# Fitting an antibody to a bAvd-like domain

This largely helical site poses a mixed chemical problem: exposed hydrophobic side chains lie among charged ones, so a binder must cover the former without leaving the latter buried and unpaired. The target was a bAvd-like domain-containing protein from Bacteroidales, and the binder an antibody Fv.

Target: MIASETQVWRDTERLVSYLIDITMLFPKAYKFTIGQKITNVSLELFEYIQLANMTTDVNNRKRYLQGFQVKFELLKVLLRLSTEKKVITLKQTASITTIVVGIGKQISAWKNRQ

Starting design: VH: EVQLVESGAEVKKPGSSVKVSCKASGGTSILPYDSWVRQAPGQGLEWMGGIWPRSGGANYAQKFQGRVTITADRSTSTVYMELSGLRSEDTAVYYCARRQFLSSGGIRYLWGRGTLVTVSS VL: QSVLTQPPSASGTPGQRVTISCSGSSSDDDDYLVYWYQQLPGTAPKLLIYRNKPGSSGVPDRFSGSKSGTSASLAISGLRSEDEADYYCATLDIIVRIMVFGGGTKLTVL

Modelled complex:
């Protein structure tokens, strides 16, 4: 396990925790629809990144990282919709975007090293 | 049901260090974050720091930076807090606390019963 | 950064409504969560409220929280003798995950 792989796991934990915290504050109209979907997808991402860090099997690691990428694309769609609906602020969107781009690049690089 | 169990009370000399453990038993833990909070006799609560026990990412209150180290052992579901350079004002009850998300979409907050660390000459 | 100020004490009689204030949360920024804890004598703290979510952990609905600007409040309606305890507000910066506790308020039920 190289330092960048450990760091992307920690960055994913921070992102997922942040998203779950802010979705609990969504207005009622969005909390149990788009907010709940963000929460569910975020927990799936977290499960994939944990499995990728814990396994020693290269083939299983590739599968977990691919699963992460699929759910990560869904998360980006949900975040875009949340910005369009103004349930997350432009400041929150800017902070999230920086983290999301960084994680995506690191996951792709990690998968390619397998 | 998840429970948090801290290690037993300790008596320490000034200048030494103490390492308190907190074991989580039972339950499903999807996104745990564990904190250490202390309370000196007759005083308020004081947050020391916390850790993501699965990845090991830790963060600390500025007051304790350099003196406290929080670590986790994933195989035993145990989190440790080590405080160095002990002084008499470090005499306190030390609590571990956990926030976790459940797969059902809920959040659970748990507190241990606390463990007394006494620093005396 | 944030220093949380609570009155050191509060009191009320059974059946009364009591409000405990917590001022100095660092901003109106939605990146901070506010928590309220109850600590009965000789016990560990118990989470009562985070933001406006009363009762989510078995807490009676007579406990409620609110936030306005840099201030937060815990309200207890229908005060009972078993509510006599220390009450702490706390803030969490959800970006850097730094928590700060207020100094605590000792609630006496007369």
């Amino acid at each position: 396990m190289i330092a960048s792989e450990t760091q992307v796991w920690r960055d994913t934990e921070r992102l997922v925790s942040y998203l779950i915290d802010i979705t609990m504050l969504f207005p009622k109209a969005y909390k149990f629809t788009i907010g709940q979907k963000i929460t569910n997808v975020s927990l799936e991402l977290f499960e994939y990144i944990q499995l990728a860090n814990m396994t020693t099997d290269v083939n299983n690691r590739k599968r977990y990282l691919q699963g992460f990428q699929v759910k990560f694309e869904l998360l980006k769609v949900l975040l875009r919709l949340s910005t369009e609906k103004k349930v997350i602020t432009l400041k929150q969107t800017a902070s999230i975007t920086t983290i999301v781009v960084g994680i995506g690049k690191q996951i792709s690089a990690w998968k390619n090293r397998q | 049901e998840v429970q948090l169990v801290e290690s037993g009370a300790e008596v320490k000399k000034p200048g030494s260090s103490v390492k308190v453990s907190c074991k989580a038993s039972g339950g499903t833990s999807i996104l745990p974050y564990d904190s250490w909070v202390r309370q000196a006799p007759g005083q308020g609560l004081e947050w020391m720091g916390g850790i993501w026990p699965r990845s090991g990412g830790a963060n600390y209150a500025q007051k304790f930076q350099g003196r406290v180290t929080i670590t986790a052992d994933r195989s035993t579901s145990t989190v440790y807090m080590e405080l160095s350079g002990l002084r008499s004002e470090d005499t306190a009850v030390y609590y571990c606390a956990r926030r976790q998300f459940l797969s059902s979409g809920g959040i659970r907050y748990l507190w241990g019963r606390g463990t007394l660390v006494t620093v005396s000459s | 950064q944030s220093v949380l100020t609570q009155p050191p004490s509060a009191s009320g009689t059974p059946g009364q409504r009591v409000t405990i204030s917590c001022s100095g949360s660092s901003s109106d920024d939605d990146d901070y969560l506010v928590y309220w804890y109850q600590q009965l004598p000789g016990t560990a703290p118990k989470l009562l409220i985070y933001r406006n979510k009363p009762g989510s952990s078995g807490v009676p609905d007579r406990f409620s929280g609110s936030k306005s600007g840099t201030s937060a409040s815990l309200a207890i309606s229908g005060l009972r003798s078993e509510d006599e305890a220390d009450y702490y507000c706390a803030t969490l910066d959800i970006i850097v995950r730094i928590m700060v506790f207020g100094g605590g308020t000792k609630l006496t039920v007369l």

All structures and binding changes here were computed, not measured. Numbering is sequential along each chain.

Initially, heavy-chain Arg99 and light-chain Arg97 formed salt bridges with target Asp21, while hydrophobic side chains covered target Ile20, Met24, Leu25, Leu43 and Phe46. Each variant was made from, and compared with, the current lead.

## Light-chain arginine 51 to leucine

Light-chain Arg51 lay against target Leu25. The variant ranked higher and became the current lead. Leucine reached both target Met24 and Leu25, probably suiting this hydrophobic pair better than a charged side chain.

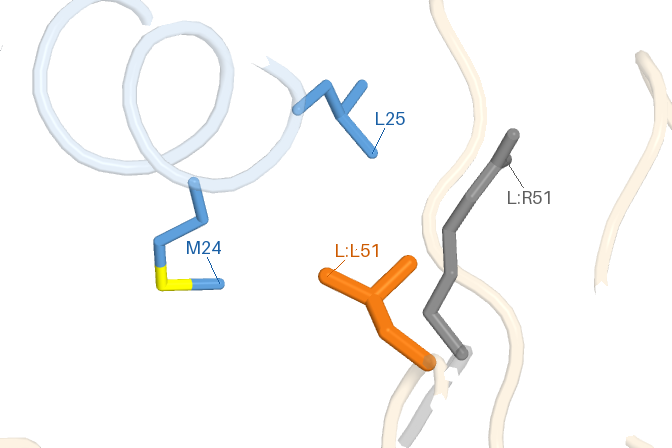
Light-chain arginine 51 (gray) to leucine (orange), with target Met24 and Leu25 (blue). The close-ups each come from a single predicted structure, whose polar contacts are dashed; some don't hold up in repeat predictions, and the text doesn't count them.

## Heavy-chain glycine 56 to aspartate

Heavy-chain Gly56 grazed target Arg10. Predicted affinity fell, and glycine stayed. Aspartate also only grazed that arginine, perhaps sacrificing backbone freedom without earning a salt bridge.

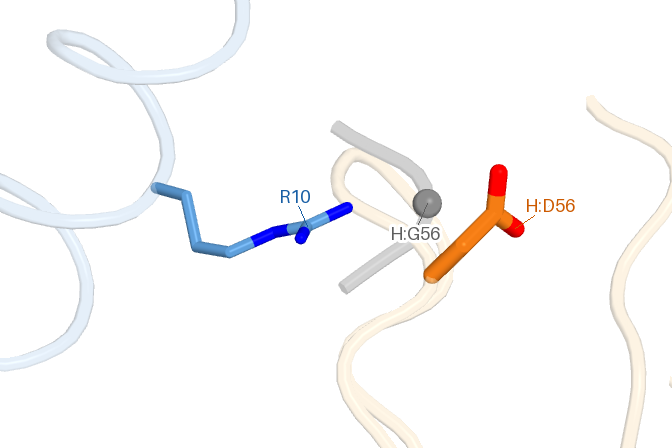
Heavy-chain glycine 56 to aspartate, near target Arg10.

## Light-chain leucine 33 to arginine

Light-chain Leu33 rested on target Asp21 and Leu25. The variant ranked far lower and was dropped. It could not be placed reliably; possibly another arginine crowded the two already at target Asp21.

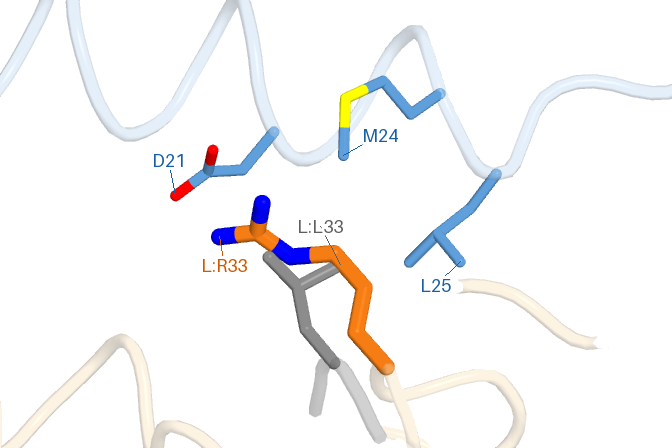
Light-chain leucine 33 to arginine, overlaid on the earlier pose by target Asp21, Met24 and Leu25.

## Heavy-chain serine 55 to tyrosine and glycine 56 to glutamate

Heavy-chain Ser55 touched target Trp9 and hydrogen-bonded to Arg10 and Glu13; heavy-chain Gly56 skimmed target Arg10. Computed binding went down sharply, so neither mutation was kept. No dependable pose emerged, and the larger residues may not have fitted.

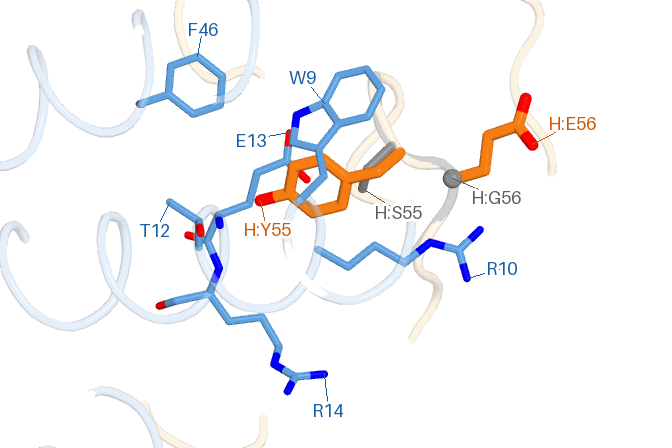
Heavy-chain serine 55 to tyrosine and glycine 56 to glutamate, overlaid near target Trp9, Arg10 and Glu13.

## Heavy-chain tryptophan 52 to lysine; light-chain leucine 92 to histidine

Heavy-chain Trp52 covered target Glu13 and Ser17, while light-chain Leu92 brushed target Asp21. The pair came out far behind in the prediction and was discarded. With the pose uncertain, contacts offered no explanation.

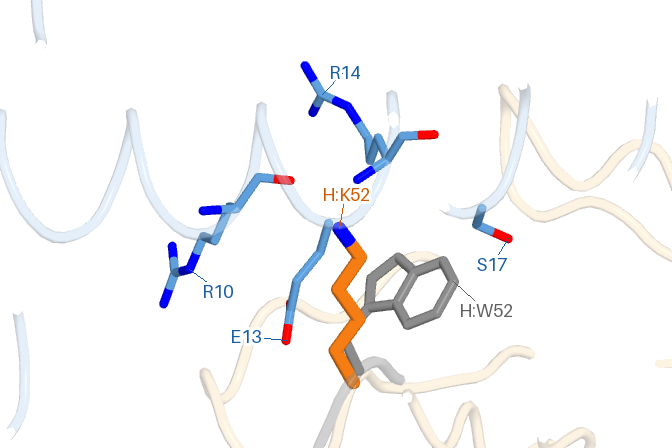
Heavy-chain tryptophan 52 to lysine, overlaid near target Glu13 and Ser17.

## Heavy-chain glycine 56 to leucine and arginine 99 to threonine; light-chain aspartate 31 to tyrosine

Heavy-chain Gly56 grazed target Arg10, heavy-chain Arg99 paired with target Asp21, and light-chain Asp31 hydrogen-bonded to target Tyr18 and Gln92. The variant badly underperformed in silico and was rejected. Its placement was unresolved; removing polar partners was a plausible cause.

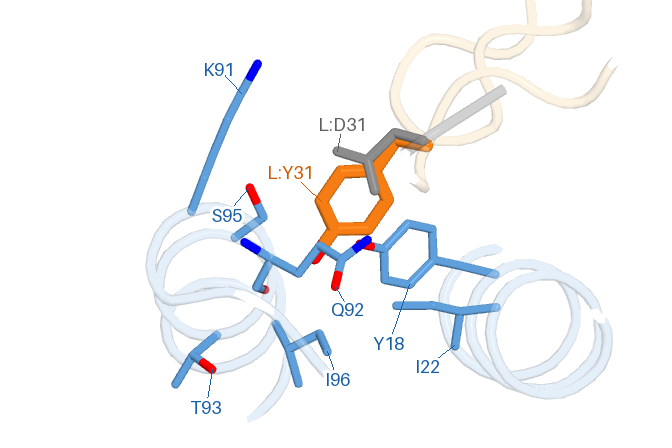
Light-chain aspartate 31 to tyrosine, overlaid near target Tyr18 and Gln92.

## Heavy-chain isoleucine 30 to leucine and arginine 99 to asparagine

Heavy-chain Ile30 lightly touched target Leu43, Phe46 and Gln50; heavy-chain Arg99 bridged to target Asp21. Predicted affinity fell steeply, leaving the current lead unchanged. Again no reliable pose formed. Both variants lacking this arginine suggested its salt bridge mattered, though neither isolated it.

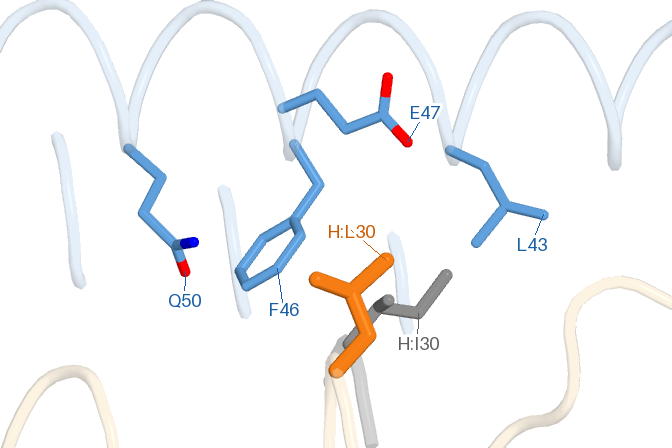
Heavy-chain isoleucine 30 to leucine, overlaid near target Leu43, Phe46 and Gln50.

## Heavy-chain tryptophan 52 to phenylalanine; light-chain isoleucine 95 to leucine

Heavy-chain Trp52 lay over target Glu13 and Ser17, and light-chain Ile95 against target Tyr18. The variant ranked far higher, and both mutations were carried forward. Their contacts persisted, with leucine also reaching target Ser95. Heavy-chain Arg54 gained a backbone hydrogen bond to target Ser4, while heavy-chain Leu31 left target Phe46. Shape complementarity probably improved, through either mutation or both.

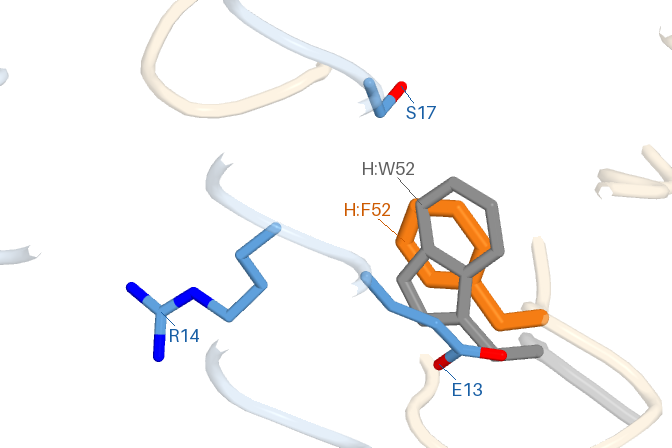
Heavy-chain tryptophan 52 to phenylalanine, with target Glu13 and Ser17.

## Heavy-chain arginine 54 to serine

Heavy-chain Arg54 made a backbone hydrogen bond to target Ser4. Computed binding went far down, so arginine remained. Serine kept that bond and added one to target Glu13; heavy-chain Leu31 regained target Phe46, and light-chain Leu33 lost target Met24. These contacts did not explain so large a drop.

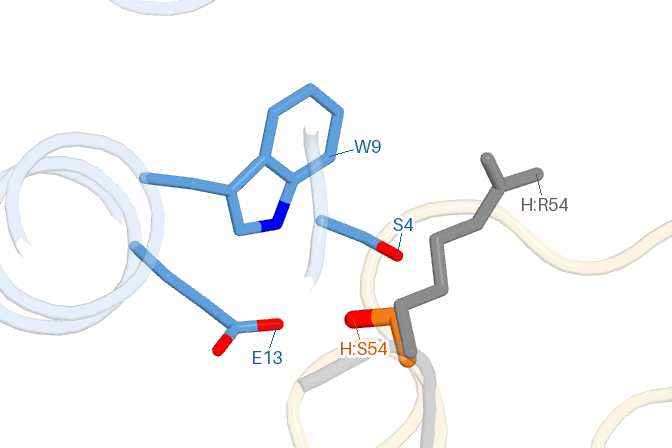
Heavy-chain arginine 54 to serine, with target Ser4, Trp9 and Glu13.

## Heavy-chain glycine 105 to phenylalanine and isoleucine 107 to glutamine; light-chain leucine 51 to arginine

Heavy-chain Gly105 had no stable contact, heavy-chain Ile107 touched target Met24, and light-chain Leu51 covered target Met24 and Leu25. The combination ranked lower and was set aside. Phenylalanine found no lasting partner; glutamine kept target Met24, but arginine lost it. Reversing the first mutation probably contributed.

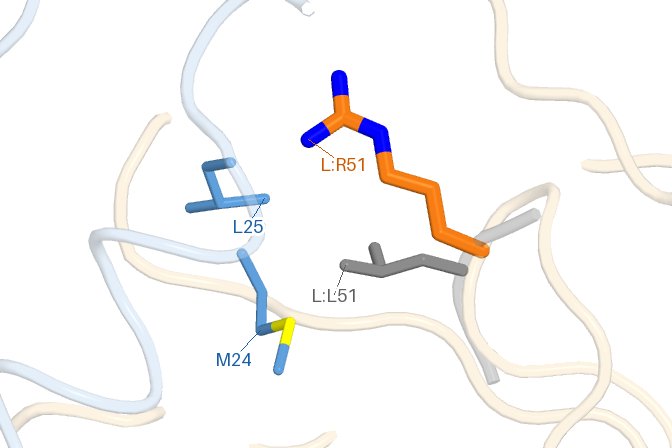
Light-chain leucine 51 to arginine, with target Met24 and Leu25.

## Heavy-chain phenylalanine 101 to tyrosine and glycine 105 to phenylalanine; light-chain tyrosine 32 to threonine

Heavy-chain Phe101 sat on target Ile20, Thr39 and Leu43, heavy-chain Gly105 lacked a partner, and light-chain Tyr32 brushed target Leu25. This variant outperformed the current lead in silico and replaced it. Tyrosine and threonine preserved those contacts, while heavy-chain Phe105 reached target Phe32 and Gln36. Heavy-chain Ser104 gained a hydrogen bond to target Asn40, although light-chain Leu51 lost target Met24. The wider footprint may have helped, but no mutation was isolated.

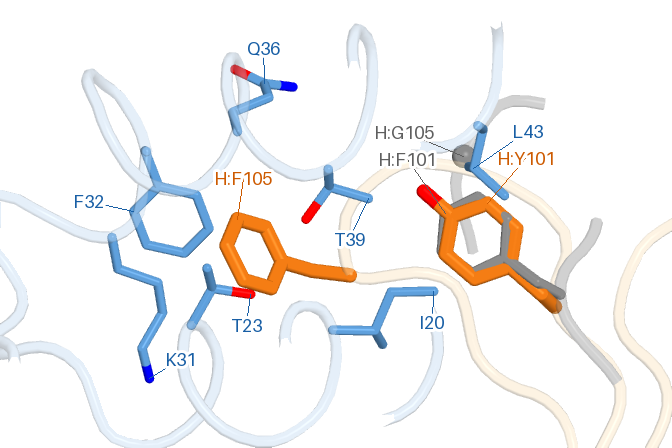
Heavy-chain phenylalanine 101 to tyrosine and glycine 105 to phenylalanine, with target Ile20, Phe32, Gln36 and Leu43.

## Heavy-chain arginine 54 to serine, serine 104 to glycine and phenylalanine 105 to glutamine

The arginine bonded to target Ser4, the serine engaged target Gln36 and Asn40, and the phenylalanine met target Phe32 and Gln36. Predicted affinity fell, and none was retained. Heavy-chain Ser54 kept its backbone bond and touched target Trp9, but heavy-chain positions 104 and 105 disengaged, and light-chain Asp28 lost packing against target Lys91. Blame was uncertain, since the first mutation was already unfavorable alone.

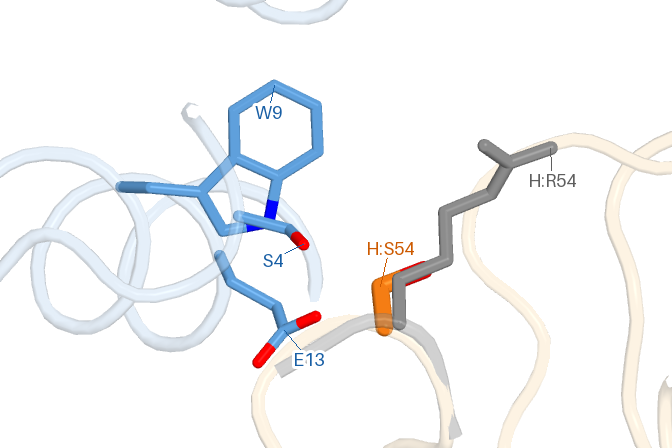
Heavy-chain arginine 54 to serine, beside target Ser4, Trp9 and Glu13.

## Heavy-chain serine 104 to leucine and phenylalanine 105 to serine; light-chain aspartate 30 to tyrosine

The heavy-chain pair contacted target Phe32, Gln36 and Asn40; light-chain Asp30 touched target Thr89 and made a backbone hydrogen bond to target Gln92. Ranking far lower, the variant was abandoned. Both heavy-chain positions lost steady contact, and tyrosine shifted to target Lys91, possibly displacing light-chain Asp28. Light-chain Ile94 also left target Ile22. These losses probably added up.

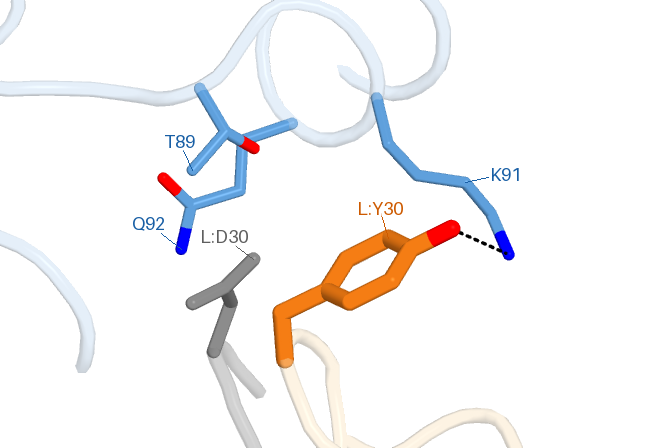
Light-chain aspartate 30 to tyrosine, with target Thr89, Lys91 and Gln92.

## Heavy-chain glycine 57 to serine

Heavy-chain Gly57 made no persistent contact. Predicted affinity rose, and the mutation was kept. Serine settled against target Arg10, apparently outweighing two losses: the bond from heavy-chain Ser104 to target Asn40, and light-chain Leu51's contact with target Leu25.

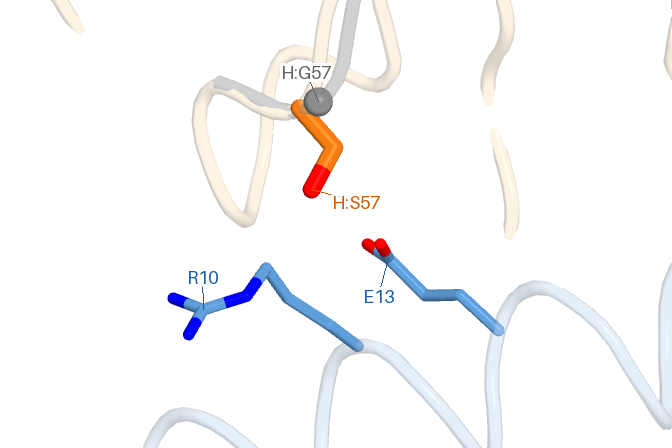
Heavy-chain glycine 57 to serine, with target Arg10 and Glu13.

## Light-chain asparagine 52 to serine

Light-chain Asn52 leaned on target Leu25. Computed binding was essentially unchanged, and asparagine stayed. Serine lost that contact while heavy-chain Phe105 picked up target Met24, Lys31 and Phe32, perhaps compensating.

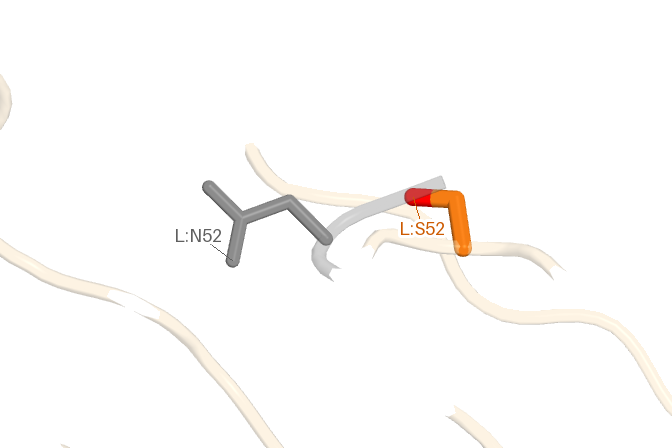
Light-chain asparagine 52 to serine, with the earlier binder overlaid on the new pose.

## Heavy-chain leucine 31 to isoleucine; light-chain isoleucine 94 to histidine

Heavy-chain Leu31 covered target Glu13, Val16, Ser17 and Phe46; light-chain Ile94 met target Tyr18, Asp21 and Ile22. The pair came out far behind in the prediction and was dropped. Isoleucine traded target Glu13 for Ile20; histidine hydrogen-bonded to target Asp21 but lost Ile22. Despite gains elsewhere, the light chain lost its bonds to target Gln92, and its Leu95 left target Tyr18. That disruption may have outweighed the new contacts.

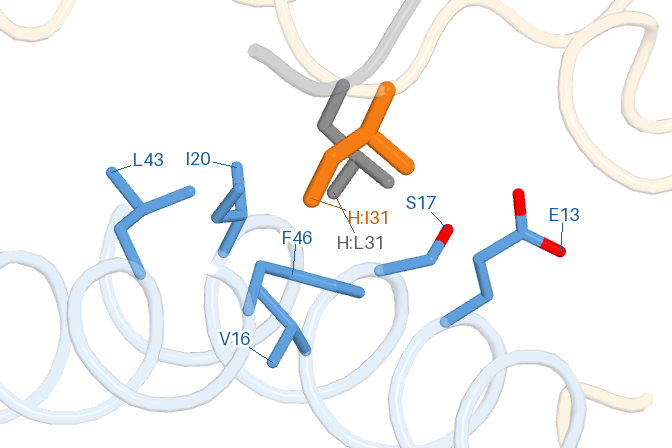
Heavy-chain leucine 31 to isoleucine, with target Val16, Ser17, Ile20 and Phe46.

## The final design and what the predictions favor

The best design ranked far higher than the start. It carried heavy-chain Phe52, Ser57, Tyr101 and Phe105, and light-chain Thr32, Leu51 and Leu95.

Final design: VH: EVQLVESGAEVKKPGSSVKVSCKASGGTSILPYDSWVRQAPGQGLEWMGGIFPRSGSANYAQKFQGRVTITADRSTSTVYMELSGLRSEDTAVYYCARRQYLSSFGIRYLWGRGTLVTVSS VL: QSVLTQPPSASGTPGQRVTISCSGSSSDDDDTLVYWYQQLPGTAPKLLIYLNKPGSSGVPDRFSGSKSGTSASLAISGLRSEDEADYYCATLDILVRIMVFGGGTKLTVL

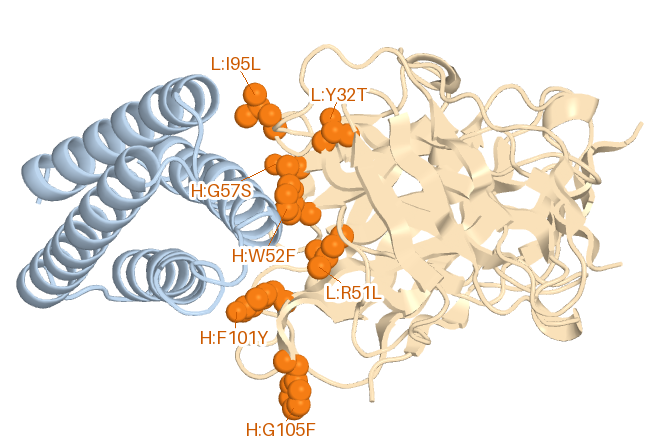
The final complex, with the target pale blue, the binder pale orange and mutated side chains as orange spheres.

The predictions favored a polar core: heavy-chain Arg99 and light-chain Arg97 (never varied) paired with target Asp21, and light-chain Asp31 bonded to target Tyr18 and Gln92. Around it, they favored aliphatic light-chain residues at 33 and 51 over target Met24 and Leu25, and at 94 and 95 against target Tyr18. The preferred heavy chain had aromatic rings at 52 and 101, arginine at 54, and small residues at 55 to 57 beside target Arg10 and Glu13. Heavy-chain Phe105 was less certain, lacking steady contact in the final model.

The predictions argued against arginine at light-chain 33 or 51, bulky or acidic residues at heavy-chain 55 and 56, and assuming that an extra hydrogen bond improves a design.